Q: The target is a fibronectin type-III domain-containing protein from Ectocarpus, possibly just one domain of it.

Target sequence: MAVPQLQFKDCELDSITLSWERAEGTGYKLEFREILVSDWAGCRSIAIAPEQSSSTEMSTKVTGLNPSSSYIFRLYTVTAAGQEVGPGPEIAFDTEVVSCAPTNKSCCTIS

Starting binder: NLSKEEKLQLLRKIKKKLRNSKLMQDSSSAKQLLDRGFFKIILMIKDGKASLKEIIIAIIEVIIEIIEFYIANNQ

The two are predicted to dock like this:
Amino acid sequence: MAVPQLQFKDCELDSITLSWERAEGTGYKLEFREILVSDWAGCRSIAIAPEQSSSTEMSTKVTGLNPSSSYIFRLYTVTAAGQEVGPGPEIAFDTEVVSCAPTNKSCCTIS
Amino acid sequence: NLSKEEKLQLLRKIKKKLRNSKLMQDSSSAKQLLDRGFFKIILMIKDGKASLKEIIIAIIEVIIEIIEFYIANNQ
């Protein structure tokens, strides 16, 4: 069973939105870490429930990220029995680079 | 001489510009080539063996791969 490839959908200063092709009858586990962290030990992860009668595209927004930063992601599919299959290919995506939003009084805001 | 973090900052800026360029034209396949190609460059930077020149060359190689994809698929 092939694990879907992760695609970039959008980003903000503190978040990255990913998408992937739905794998029938599976849940998912998305693991992520900052690019310069040396291994996956203690990494953050998100469990994503199986989607029923949904579109062919799965999507999730990963929050709590640092701006102007790169993160490595990898996806597992999770069977009904809870077996994790994978990980799929690793890929890196970036949060938004520090920017000055035209609607803000402050030129550059970083939380 | 640029640190790993400075090289990653440069790479993020270039990737964003390419992603917003007409070269991508809302092609999911081109975006996948961009993302996969830049991940390899990130690995080079993490390994500590990539000079700025080598990073620039690697970026050009990703662009060429995307162009070749369009040529092969727009005939």

A: Every structure and outcome here is a model's prediction rather than an experimental result.

Q: Is R12W/Q32E/D35S/I42H a gain-of-affinity change to the starting binder, our first parent?

A: No, predicted affinity falls sharply, and no reliable pose emerges. In the parent, R12 on helix 1 hydrogen-bonds to target S70 and the S68 backbone, which tryptophan probably cannot reproduce. On helix 2, Q32, D35 and I42 lie against target Q7, I91/F93 and I35 respectively, so the blame may be shared.

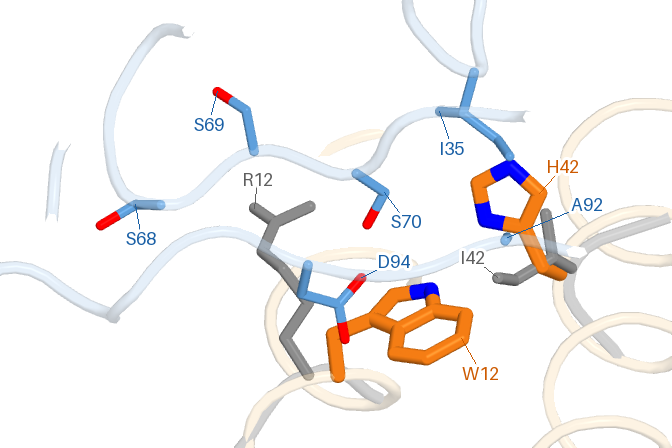
R12W and I42H overlaid on the parent's pose near target I35, S68 and S70, with old side chains gray, new ones orange and target residues blue. Throughout, dashed lines are the polar contacts of just the one model drawn; the text follows the consensus of the predictions, so the two can differ.

Q: Does K4A/K15Y/K16V/R19Q damage the interface?

A: Yes, predicted binding suffers badly, leaving the placement uncertain. Along the parent's helix 1, K4 grazes target L36, K15 hydrogen-bonds to the target A92 backbone, K16 pairs with target E96, and R19 rests on target F8. Removing these positive charges beside an acidic surface is a plausible cause.

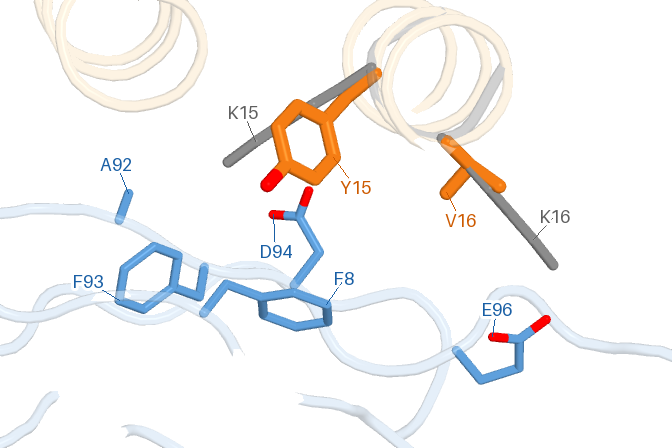
K15Y and K16V overlaid on the parent's pose near target A92, D94 and E96.

Q: Is the binder worse than the parent after R19I/R36W/F39P?

A: Yes, it is predicted to bind worse. Binder F39 on helix 2 covers target I72, E90, I91 and A92, whereas proline meets target F93 in a shifted pose. Neither I19 nor W36 finds a steady partner. Losing the broad aromatic ring probably matters.

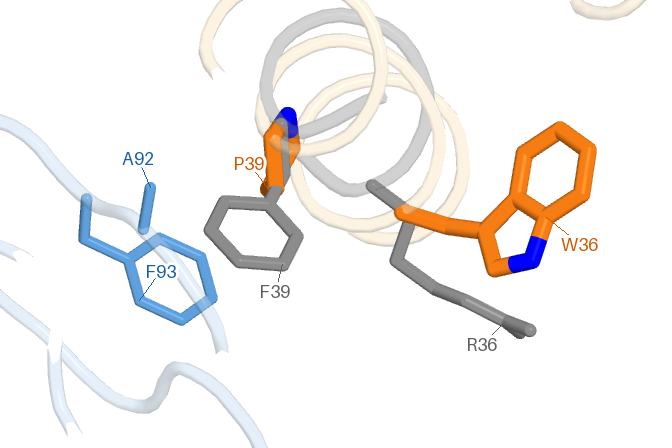
F39P and R36W near target A92 and F93, with the parent overlaid on the new pose.

Q: Does L8D/K16Y/F39Y retain, exceed or fall short of the parent's binding?

A: It falls far short in the prediction, with no dependable pose. It puts a charge where binder L8 meets hydrophobic target L36, removes the salt bridge to target E96, and adds a hydroxyl to the buried-looking F39 ring. Any of these could hurt.

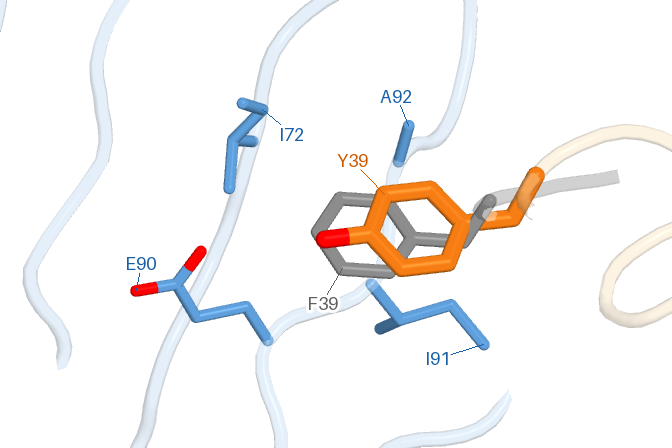
F39Y near target I72, E90, I91 and A92.

Q: Is K4N/R12H/S28G/Q32M going to bind worse?

A: Yes, much worse by prediction, and its position is unresolved. Histidine is probably too short for the hydrogen bonds of binder R12. Glycine may also loosen helix 2, where S28 and Q32 face target Q7.

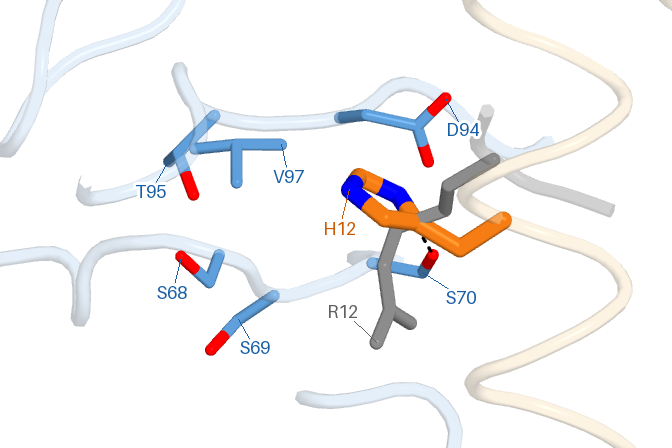
R12H near target S68, S69, S70 and D94.

Q: Does L10M/K13L/Q32N/F38M gain affinity?

A: Yes, predicted affinity improves, and this becomes the parent. Binder K13 had no steady partner, but leucine there settles against target V97, and binder K15 gains a salt bridge to target D94. N32 only brushes target Q7, while positions 10 and 38 stay off the interface. The new contacts may explain the gain, though no substitution is isolated.

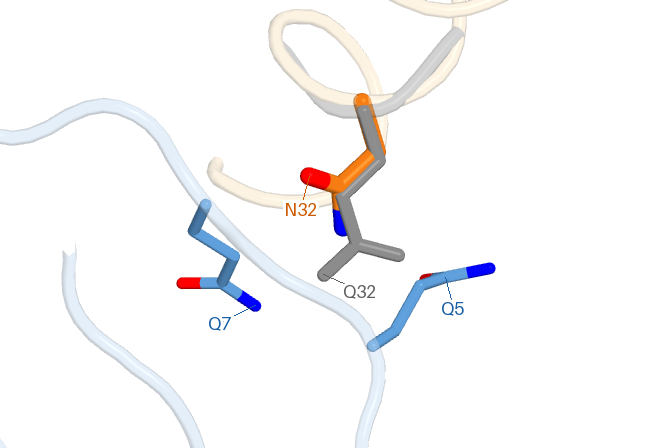
Q32N near target Q5 and Q7.

Q: Can you tell me whether E5L/D35G/R36F/F39L damages the interface?

A: Yes, binding likely suffers greatly, and the model cannot place the binder reliably. Binder E5 is peripheral, but D35, R36 and F39 all lean on target I91. Glycine and leucine probably cover less of that strand than the residues they replace.

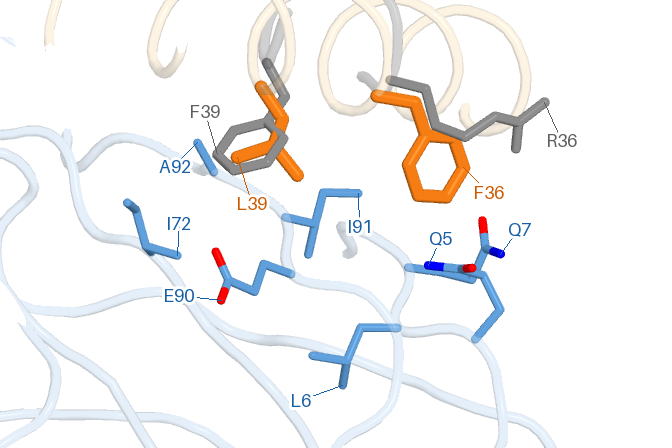
F39L and R36F near target L6, I72, I91 and A92.

Q: Does E5K/R19H/F39G/I42L make a worse binder than the parent?

A: Yes, modelled binding is weaker. Binder G39 merely grazes target A92, and H19 loses the arginine's hold on target F8. The pose shifts, taking binder L42 from target I35 to A92 and F93, which apparently cannot make up for the losses.

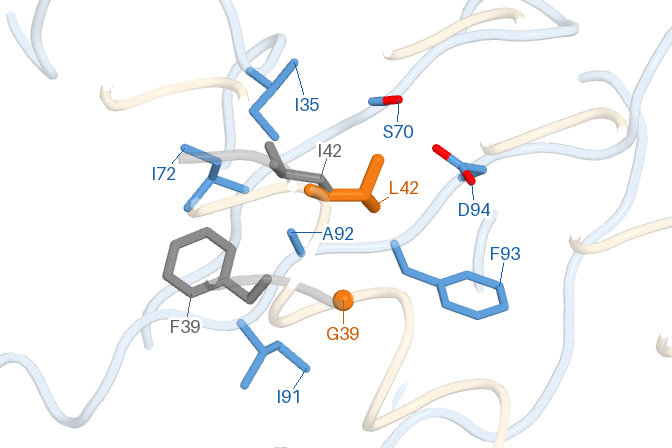
I42L and F39G near target I35, I72, A92 and F93.

Q: How does K4I/S28K/D35F compare with the parent's binding?

A: It is predicted to exceed it and is carried forward. Binder F35 keeps the aspartate's contacts with target I91 and F93 and adds F8, an aromatic ring plausibly suiting this hydrophobic patch better than a charge. K28 reaches target Q7, while I4 only skims target L36. The set improves even though binder K15 and R19 lose their hydrogen bonds to the target backbone.

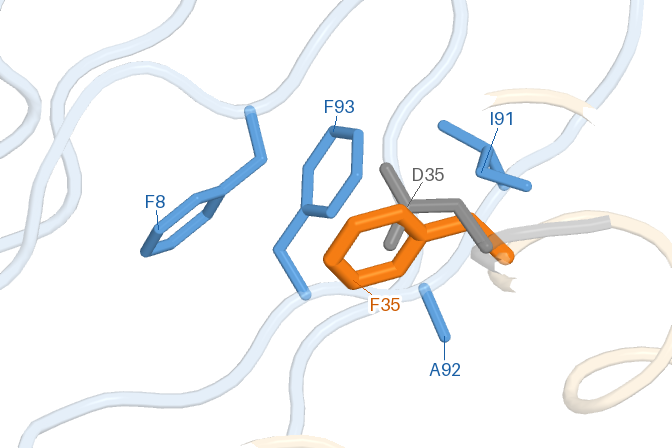
D35F near target F8, I91 and F93.

Q: Will R12F/F35V/R36I/F39Y bind worse?

A: Yes, far worse in the model, with no trustworthy pose. Phenylalanine cannot form the side-chain hydrogen bonds of binder R12, and valine offers less surface to target F8 and F93. Positions 36 and 39, both against target I91, change too, obscuring the cause.

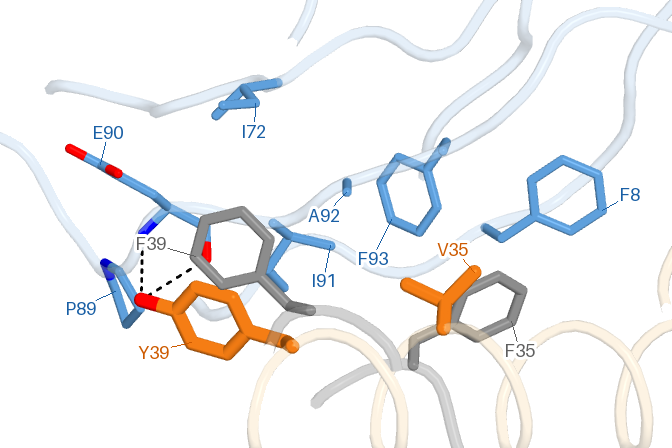
F39Y and F35V near target F8, I72, I91 and F93.

Q: Does E5L/R12K/R19L/I42A raise affinity?

A: No, computed affinity drops sharply. Binder K12 still bonds to the target S68 backbone but loses S69 and S70, suggesting that charge alone cannot replace arginine's branched tip. L19 stays on target F8, L5 remains marginal, and A42 nearly lets go of target I35. These modest changes do not fully explain so large a drop.

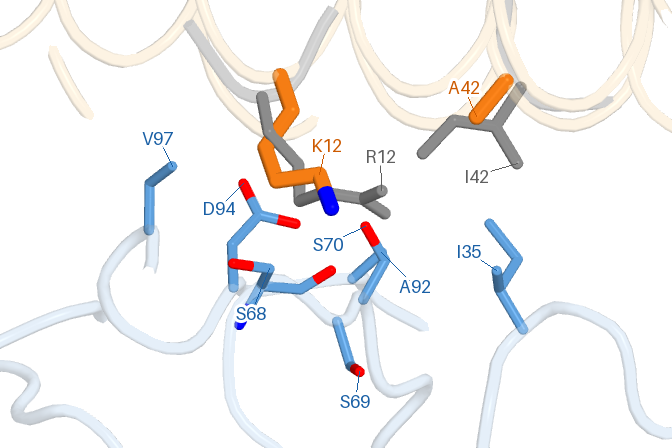
R12K and I42A near target I35, S68, S69 and S70.

Q: Does K15R/K16R/R19F/F39E harm the interface?

A: Yes, predicted binding suffers severely, and the binder docks differently. Its E39 finds no steady partner, while F19 takes over the patch around target I72 and I91, hinting that this surface prefers an aromatic ring. Binder R15 moves from target D94 to I35 and L36, and R16 from target E96 to D94.

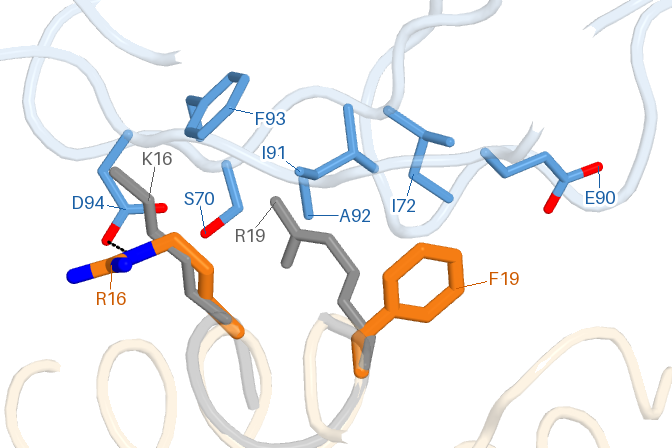
R19F and K16R near target I72, I91 and D94, with the parent overlaid on the new pose.

Q: Is the binder worse after I4K/Q9K/F35E/F39H?

A: Yes, it is expected to bind far worse, and no clear pose forms. Binder positions 4 and 9 hardly reach the target. The likelier cause is putting charged or polar groups in place of both phenylalanines over the target's hydrophobic strands.

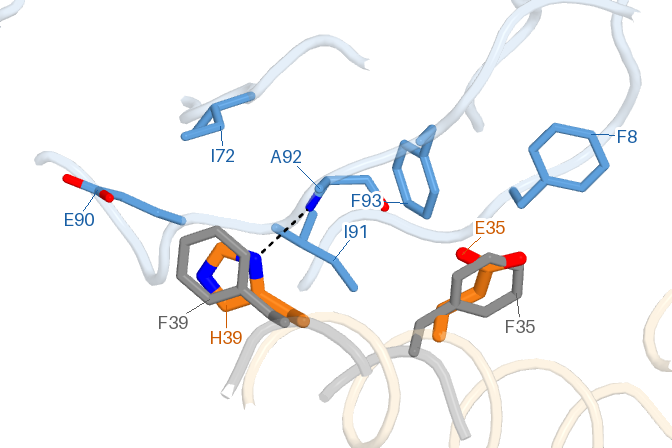
F39H and F35E near target F8, I72, I91 and F93.

Q: Does E5S/Q9E/I42W/K46L match, beat or trail the parent?

A: It trails far behind in predicted binding, with its placement in doubt. Binder E5 and Q9 are peripheral, but I42 and K46 both rest on target I35. Tryptophan may crowd that loop, and leucine cannot make lysine's hydrogen bond to its backbone. Removing the positive charge near target R33 does not rescue the set.

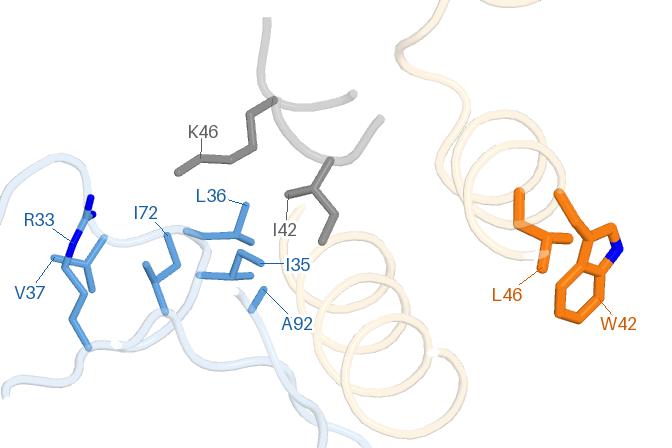
K46L and I42W overlaid on the parent's pose near target R33, I35 and L36.

Q: Is L8W/Q9F/K28T going to bind worse?

A: Yes, much worse by prediction, without a settled pose. Bulky rings on helix 1 may fit poorly where binder L8 meets target L36 and Q9 skirts target S68 and V97. Threonine probably lacks lysine's reach to target Q7.

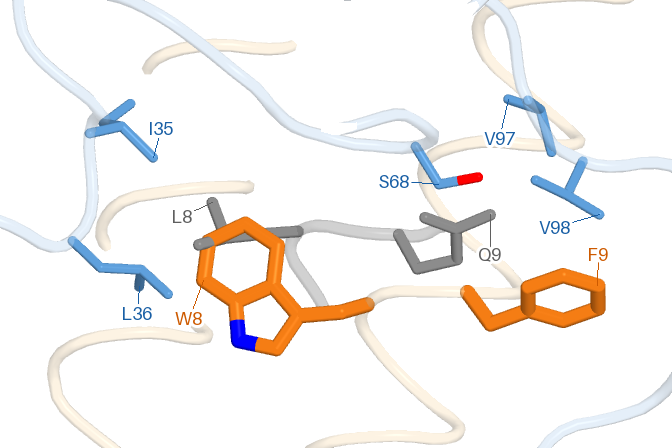
L8W and Q9F near target L36, S68 and V97.

Q: Is K40P/I42A a gain-of-affinity change?

A: Yes, predicted affinity improves, and the pair is kept. Binder position 40 has no steady target contact before or after, A42 only brushes target I35, and K46 loses its bond to that backbone. Farther along helix 2, K28 gains a hydrogen bond to target Q7 and a salt bridge to target E57. Proline may subtly reshape the helix, but the local contacts do not explain the gain, and I42A also appeared in a much weaker variant.

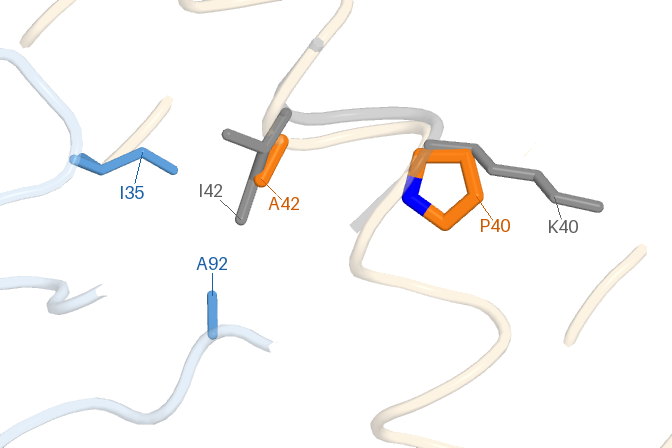
I42A and K40P near target I35 and A92.

Q: Which design is best overall?

A: This last one, with a confidently modelled interface and far better predicted binding than the start. It combines L10M/K13L/Q32N/F38M, K4I/S28K/D35F and K40P/I42A.

Final binder: NLSIEEKLQMLRLIKKKLRNSKLMQDSKSAKNLLFRGMFPIALMIKDGKASLKEIIIAIIEVIIEIIEFYIANNQ

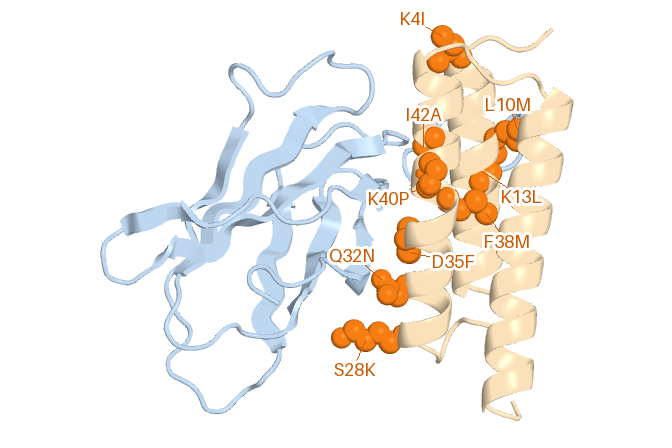
The final complex, with the target pale blue, the binder pale orange and side chains that differ from the start as orange spheres.

Q: What does this target want from a binder?

A: The predictions favor a hydrophobic center on helix 2, with binder F39 over target I72, E90, I91 and A92, and F35 against target F8 and F93. Around it, long basic side chains serve: binder K28 at target Q7 and E57, R36 at target L6 and I91, and K46 at target I35.

On helix 1, they favor arginine at 12 for target S68 and S70, lysines at 15 and 16 for target D94 and E96, and arginine at 19 on target F8. Leucines at 8 and 13 cover target L36 and V97.

They disfavor replacing binder R12 or F39, even conservatively, stripping positive charge from helix 1, and putting tryptophan at 8 or 42. Since every step combines substitutions, these preferences remain inferences.